# Mutations in a nanobody designed against Branchiostoma D-dopachrome decarboxylase

The starting design is a 116-residue nanobody (VHH) modelled on D-dopachrome decarboxylase from Branchiostoma. All structures and binding effects described here are computed, not measured.

Target sequence: MPLAHIKTNLSPDQFSDDFMKETSQMIAELLEKEEWRVTVHVDAGQRMLRAGSFEPYIQFEIAAIKSFDDEADKEKYSKAFFDYLSEKLPVKYDRIVVIFHRLASEDVGIKGTLNSILVKK

Starting nanobody: EVQLVESGGGQVETGGSLRLSCQASGSVSEIRLYAWFRQRPGKEREFVATIAMSNGRTTYGSSVKGRFTISRDNAKSTVYLQMNSLKPEDTAVYYCYAQTKWSSSWGQGTQVTVSS

Backbone model:
Amino acid sequence: MPLAHIKTNLSPDQFSDDFMKETSQMIAELLEKEEWRVTVHVDAGQRMLRAGSFEPYIQFEIAAIKSFDDEADKEKYSKAFFDYLSEKLPVKYDRIVVIFHRLASEDVGIKGTLNSILVKK
Amino acid sequence: EVQLVESGGGQVETGGSLRLSCQASGSVSEIRLYAWFRQRPGKEREFVATIAMSNGRTTYGSSVKGRFTISRDNAKSTVYLQMNSLKPEDTAVYYCYAQTKWSSSWGQGTQVTVSS
Repeated sequence: MPLAHIKTNLSPDQFSDDFMKETSQMIAELLEKEEWRVTVHVDAGQRMLRAGSFEPYIQFEIAAIKSFDDEADKEKYSKAFFDYLSEKLPVKYDRIVVIFHRLASEDVGIKGTLNSILVKK
Repeated sequence: EVQLVESGGGQVETGGSLRLSCQASGSVSEIRLYAWFRQRPGKEREFVATIAMSNGRTTYGSSVKGRFTISRDNAKSTVYLQMNSLKPEDTAVYYCYAQTKWSSSWGQGTQVTVSS
């Protein structure tokens, strides 16, 4: 259940439907998850100050079950997200922050129940 | 280091077309993304178009989508902005932008004036 949240001062116009779909596919491939499990949420046009500067900035937060337990995996994912975002958007590498959130399966409600209950079936 | 030089600005009537050019020099192999921005009178600099070097994908601002096309010629290290169906609100200084991993570069800007 990858839940991705892009928070940025970049214009909403930078985030086309095609960008949204591509990002969902990229996350699914990188985390080895089915794409239907992926959510991409973009908060663009926000007032953000990073390191004393209003220049372009992205805070990329991603929550997932089991994907973020290993530091080496997270380092690989961090590099992939940095490269992806700086290749698609006018934001420099040092103006990106990635935050990983570990979710417990029992803390995720889906289909009127818990993910932990569904995966035992 | 990347240097950018724009050209092709000028005056044009409403409904007309212009093509802007931006020639890159220096560390051009390090460029990951080109973009065009513009600054309209009394406004902040705003996004117009991007082209990603990795796969050639383009993105456009909502006010120019369907009218403007970003493209590039790798052999000439040149990025273009084809501007069709121009309107008075397209009057602005247009800036070329190039981004490497750690840095970004801006051109000097070229004036586009669309008369009614």

Numbering is sequential along each chain and follows no antibody scheme. The nanobody sits over a target helix bearing D83, S86, E87 and K88, and over the following loop, L89 to D94. CDR1 meets the helix through R32 and L33, while CDR3 lies along the loop, with Q99 hydrogen-bonding to its backbone. CDR2 reaches target E22 and K88. Among the framework residues, F37 rests on target P90, and F47 and S62 meet target D13.

## Trial 1: S103D

S103D leaves predicted binding about the same. Serine and aspartate at this CDR3 position both merely graze target K92, and the added charge forms no salt bridge. The starting design is retained.

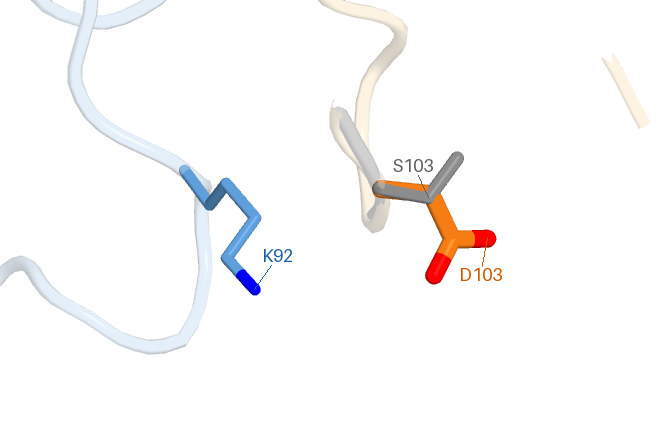
S103D beside target K92, with the old side chain gray, the new one orange and target residues blue. Each close-up shows one of several predicted models, with close polar atoms joined by dashes; the text counts only contacts that most of the models share.

## Trial 2: L33Q

L33Q appears to leave predicted affinity far lower. In CDR1, L33 nestles against target K88, L89 and P90, whereas the glutamine variant cannot be placed reliably. A polar amide probably suits this largely nonpolar surface poorly. The mutation is dropped.

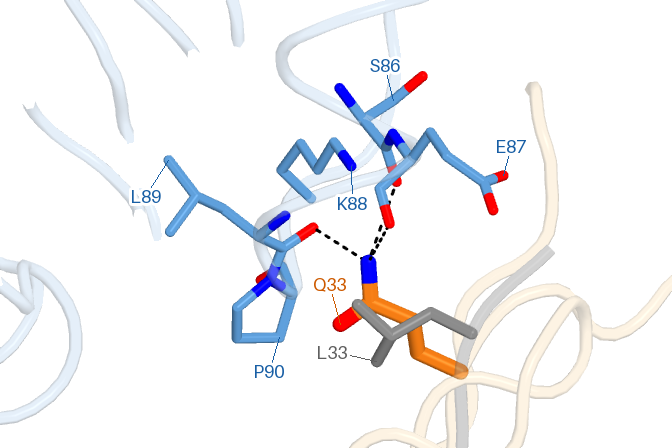
L33Q with target residues S86 to P90.

## Trial 3: R32Q and S103D

With R32Q and S103D, the binder is predicted to hold the target more firmly. Q32 keeps the arginine's hydrogen bond to target S86 and its contact with E87, but gives up the salt bridge to D83. D103 remains marginal. Since S103D alone is neutral, the gain seems to depend on R32Q, although the contacts do not explain it. This becomes the best design so far.

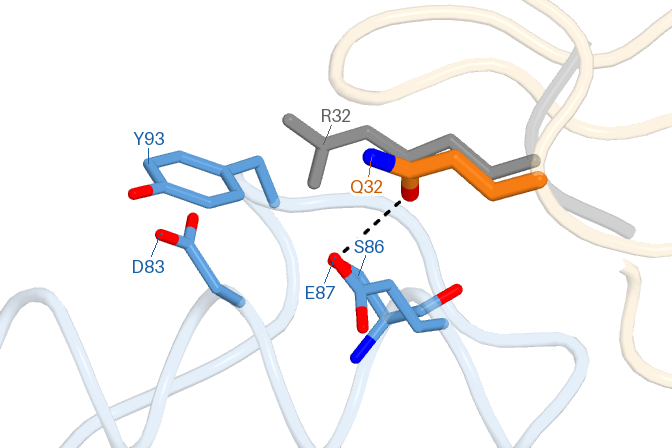
R32Q with target D83, S86, E87 and Y93.

## Trial 4: Q99V and K101Q

Predicted affinity with Q99V and K101Q is severely compromised. Valine still touches target P90 but cannot make the hydrogen bonds that Q99 forms with the backbone of S86, L89 and V91. Q101 keeps the backbone pairing with target Y93, adds a hydrogen bond to it and removes a positive charge near target K79. The lost Q99 bonds are the likelier cause, though neither mutation is tested alone. Both are discarded.

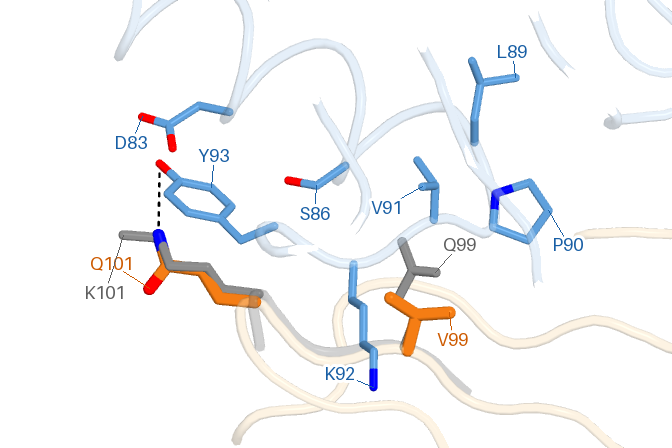
Q99V and K101Q with target D83, S86 and L89 to Y93.

## Trial 5: L33V and R57N

Modelled binding under L33V and R57N is roughly preserved. V33 stays on target L89 and P90 but no longer reaches K88. In CDR2, N57 loses the arginine's salt bridges to target D18 and E22. New contacts between binder T50 and Y97 and target P90 may compensate. Neither mutation is kept.

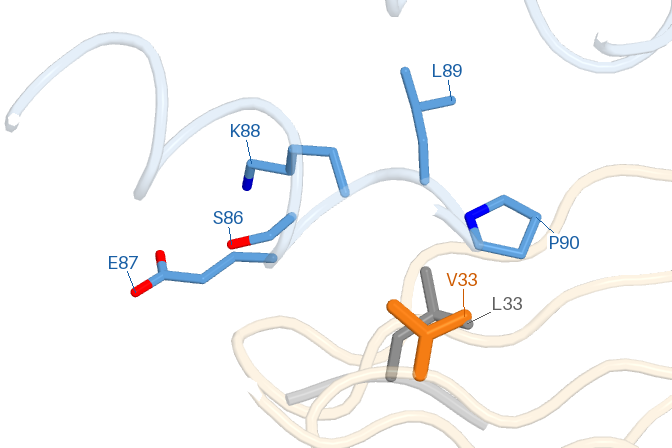
L33V with target residues S86 to P90.

## Trial 6: Q32R and N55D

Together, Q32R and N55D favor predicted binding. R32 regains its salt bridge to target D83. In CDR2, N55 hydrogen-bonds to target E22 and K88, while D55 forms a salt bridge with K88 at the price of lying near the like-charged E22. The variant differs from that of trial 1 only by N55D, which suggests that this trade pays. It is now the best design so far, carrying N55D and S103D.

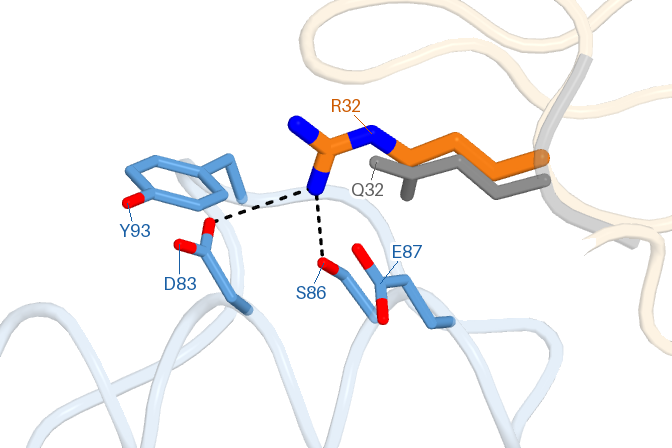
Q32R with target D83, S86, E87 and Y93.

## Trial 7: L33Y and Q99K

L33Y with Q99K sends predicted binding sharply downward, and no dependable pose emerges. Tyrosine may crowd the leucine's place on target K88 to P90, and lysine is unlikely to reproduce the glutamine's bonds to the target backbone. Either could be responsible, and both are dropped.

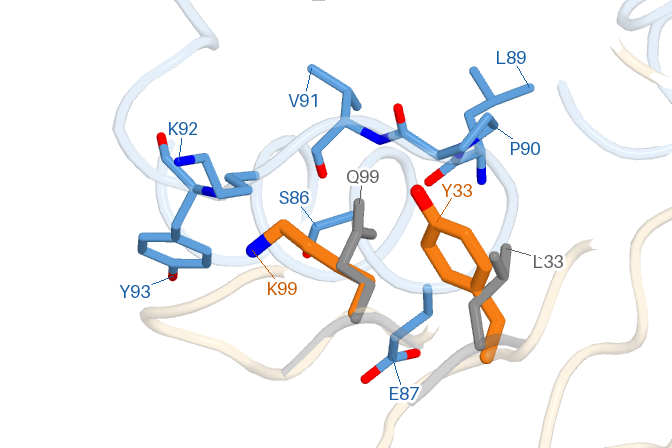
Q99K and L33Y laid onto the earlier design's pose, with target S86, E87 and L89 to Y93.

## Trial 8: S104W

It would seem that S104W lowers predicted affinity. Serine at this CDR3 position already lies against target K92, and the much larger indole finds no further partner. The contacts offer no clear reason for the decline. S104 stays.

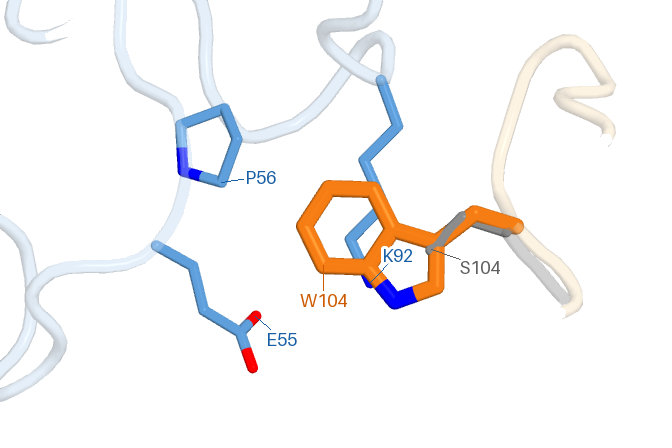
S104W with target E55, P56 and K92.

## Trial 9: T50S and Y97F

With T50S and Y97F, the binder is expected to hold the target about as firmly. S50 loses the threonine's faint contact with target Q14 and P90. F97 covers P90 as tyrosine does, so the hydroxyl seems dispensable. Binder Q99 loses its bonds to target S86 and L89 but keeps the one to V91. Neither mutation is adopted.

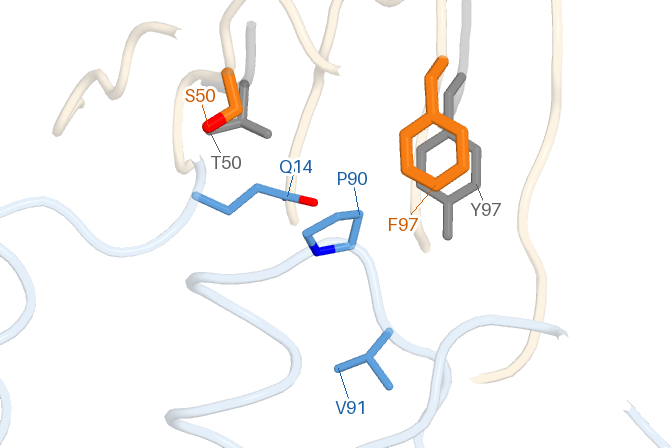
Y97F and T50S with target Q14, P90 and V91.

## Trial 10: D55K

Predicted affinity with D55K is badly compromised. The salt bridge to target K88 disappears, and the lysine settles on no partner, not even the nearby E22. Binder R32 and L33 also lose some contact with the helix. Charge at this position plausibly needs to complement K88. D55 is retained.

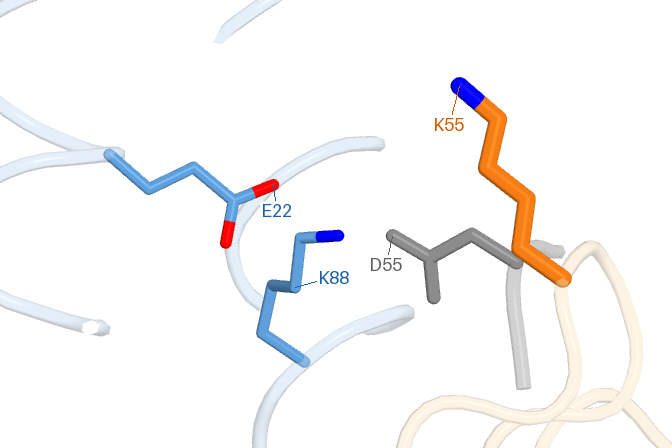
D55K with target E22 and K88.

## Trial 11: R57N and D103Y

Modelled binding under R57N and D103Y is greatly impaired, with no trustworthy pose. The pair removes an arginine that bridges to target E22 and puts a bulky ring at a position that only skims K92. R57N is tolerated in trial 5, which casts suspicion on D103Y, but the backgrounds differ and the cause stays unresolved. Both are discarded.

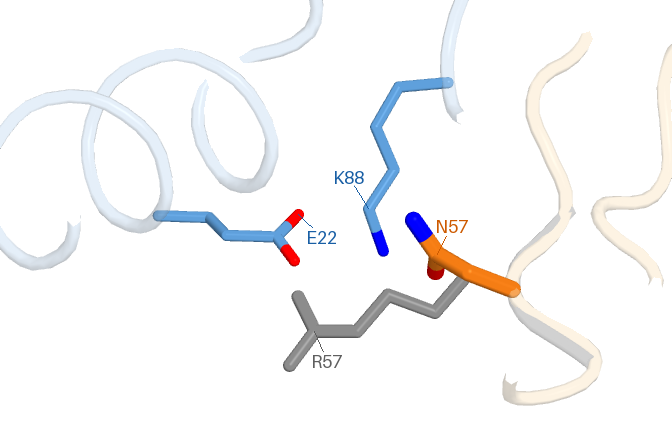
R57N laid onto the earlier design's pose, with target E22 and K88.

## Trial 12: K101A

K101A in CDR3 favors predicted binding. Like lysine, alanine lies against target Y93 and pairs with it backbone to backbone, an interaction that needs no long side chain. The contacts are unchanged, so any explanation is tentative, but shedding a flexible positive charge near the target's lysines may help. A101 joins the best design so far.

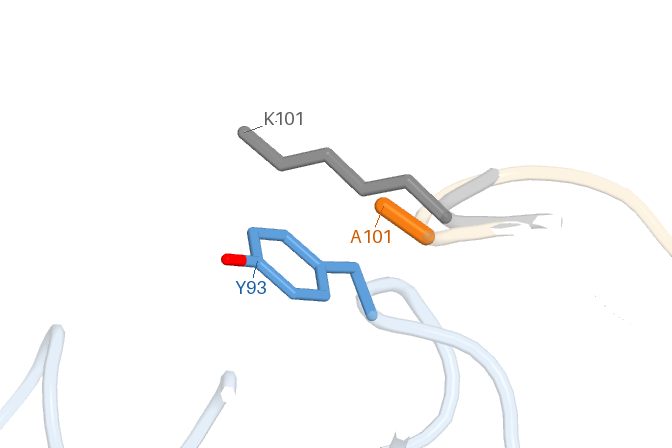
K101A with target Y93.

## Trial 13: Y97W

Y97W moves predicted binding steeply downward. Tryptophan still meets target P90, but binder F37 loses its contact with that proline. As tyrosine and phenylalanine are both accommodated, the larger ring system probably disturbs the fit around P90. Y97 is kept.

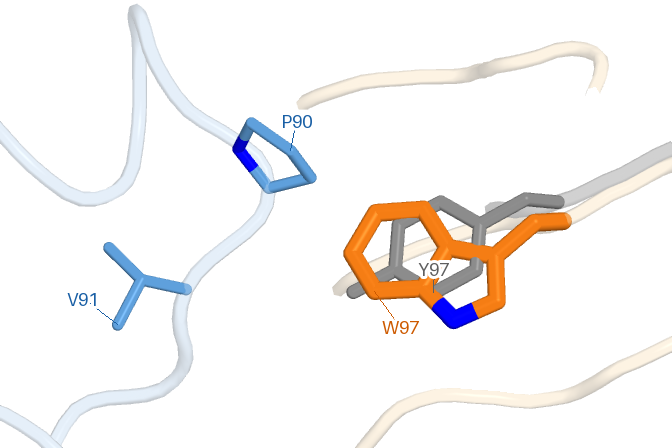
Y97W with target P90 and V91.

## Trial 14: D55N and D103R

D55N and D103R appear to leave predicted affinity much lower. N55 gives up the salt bridge and only brushes target E22 and K88. R103 is as peripheral as the aspartate, though it brings a positive charge toward target K92. The loss agrees with the earlier results at position 55, but the arginine may contribute. Neither is carried forward.

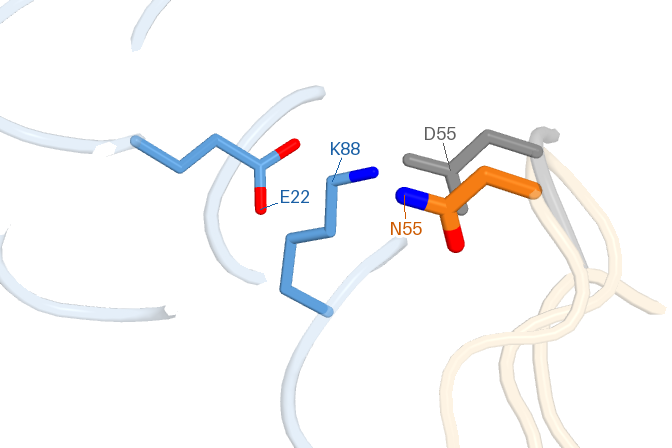
D55N with target E22 and K88.

## Trial 15: A52Y

With A52Y, the binder is predicted to hold the target far less firmly. This CDR2 alanine only just reaches target E87, and the tyrosine variant has no convincing pose. The light contact may reflect a narrow gap with no room for a ring. A52 stays.

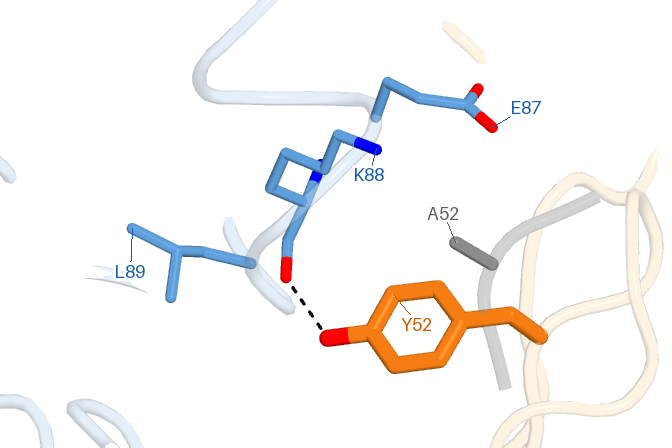
A52Y with target E87, K88 and L89.

## Trial 16: L33F

Predicted affinity with L33F is strongly compromised. Phenylalanine keeps the leucine's contacts with target K88, L89 and P90 and adds E87. However, binder R32 loses its hold on D83 and E87, and binder F37 leaves P90. The ring seems to gain its contact by displacing its neighbors. L33 is retained.

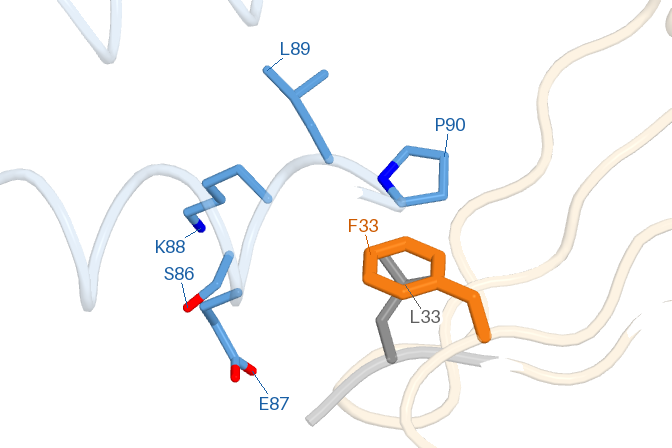
L33F with target residues S86 to P90.

## Trial 17: R57M

Modelled binding under R57M is improved. Arginine bridges to target E22 but also lies near the like-charged K88. Methionine gives up that bridge and rests against target F19 and K88. Nonpolar contact and relief of repulsion probably outweigh the lost charge pair, and the mutation is kept.

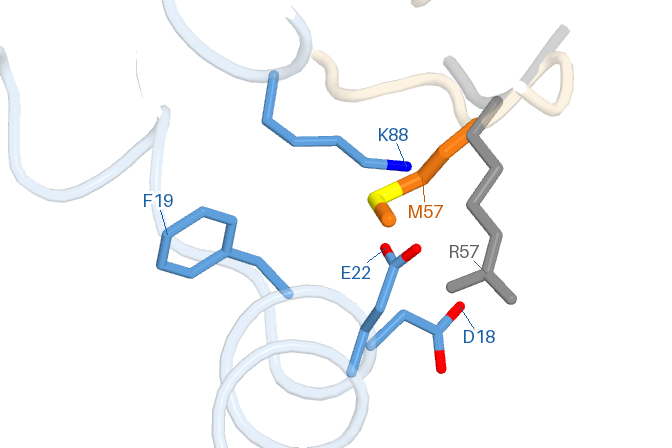
R57M with target D18, F19, E22 and K88.

## The final design

The best design overall carries N55D, R57M, K101A and S103D. Its interface is modelled with confidence, and its predicted binding is far better than that of the starting design.

Final nanobody: EVQLVESGGGQVETGGSLRLSCQASGSVSEIRLYAWFRQRPGKEREFVATIAMSDGMTTYGSSVKGRFTISRDNAKSTVYLQMNSLKPEDTAVYYCYAQTAWDSSWGQGTQVTVSS

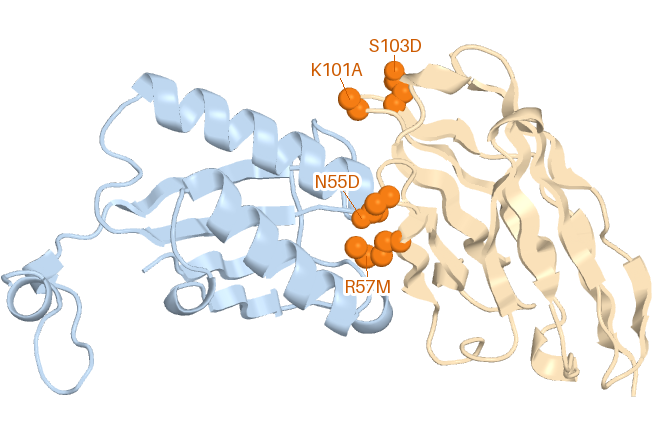
The final complex, with the target pale blue, the binder pale orange and side chains that differ from the start as orange spheres.

## What the target wants from a binder

The predictions favor a close nonpolar fit around target P90, supplied by binder L33, F37 and Y97. Position 33 suits a modest aliphatic side chain, and position 97 a single aromatic ring. Along the target loop, they favor glutamine at binder position 99 for backbone hydrogen bonds, and alanine over lysine at 101. Binder W102 on target Y93 and D94, and F47 and S62 near target D13, persist from the start but are untested.

Near target K88, the predictions favor aspartate at binder position 55 and methionine at 57, where it also reaches target F19. Salt bridges are not uniformly valuable: the one to K88 appears to help, whereas those to D83 and E22 can be given up. Binder position 32 accepts arginine or glutamine, both of which hydrogen-bond to target S86.

The changes to avoid, according to the predictions, are glutamine or an aromatic ring at binder position 33, lysine at 55, tyrosine at 52 and tryptophan at 97 or 104. Replacing Q99 or putting a large residue at 103 also looks risky, although those changes are seen only alongside other mutations.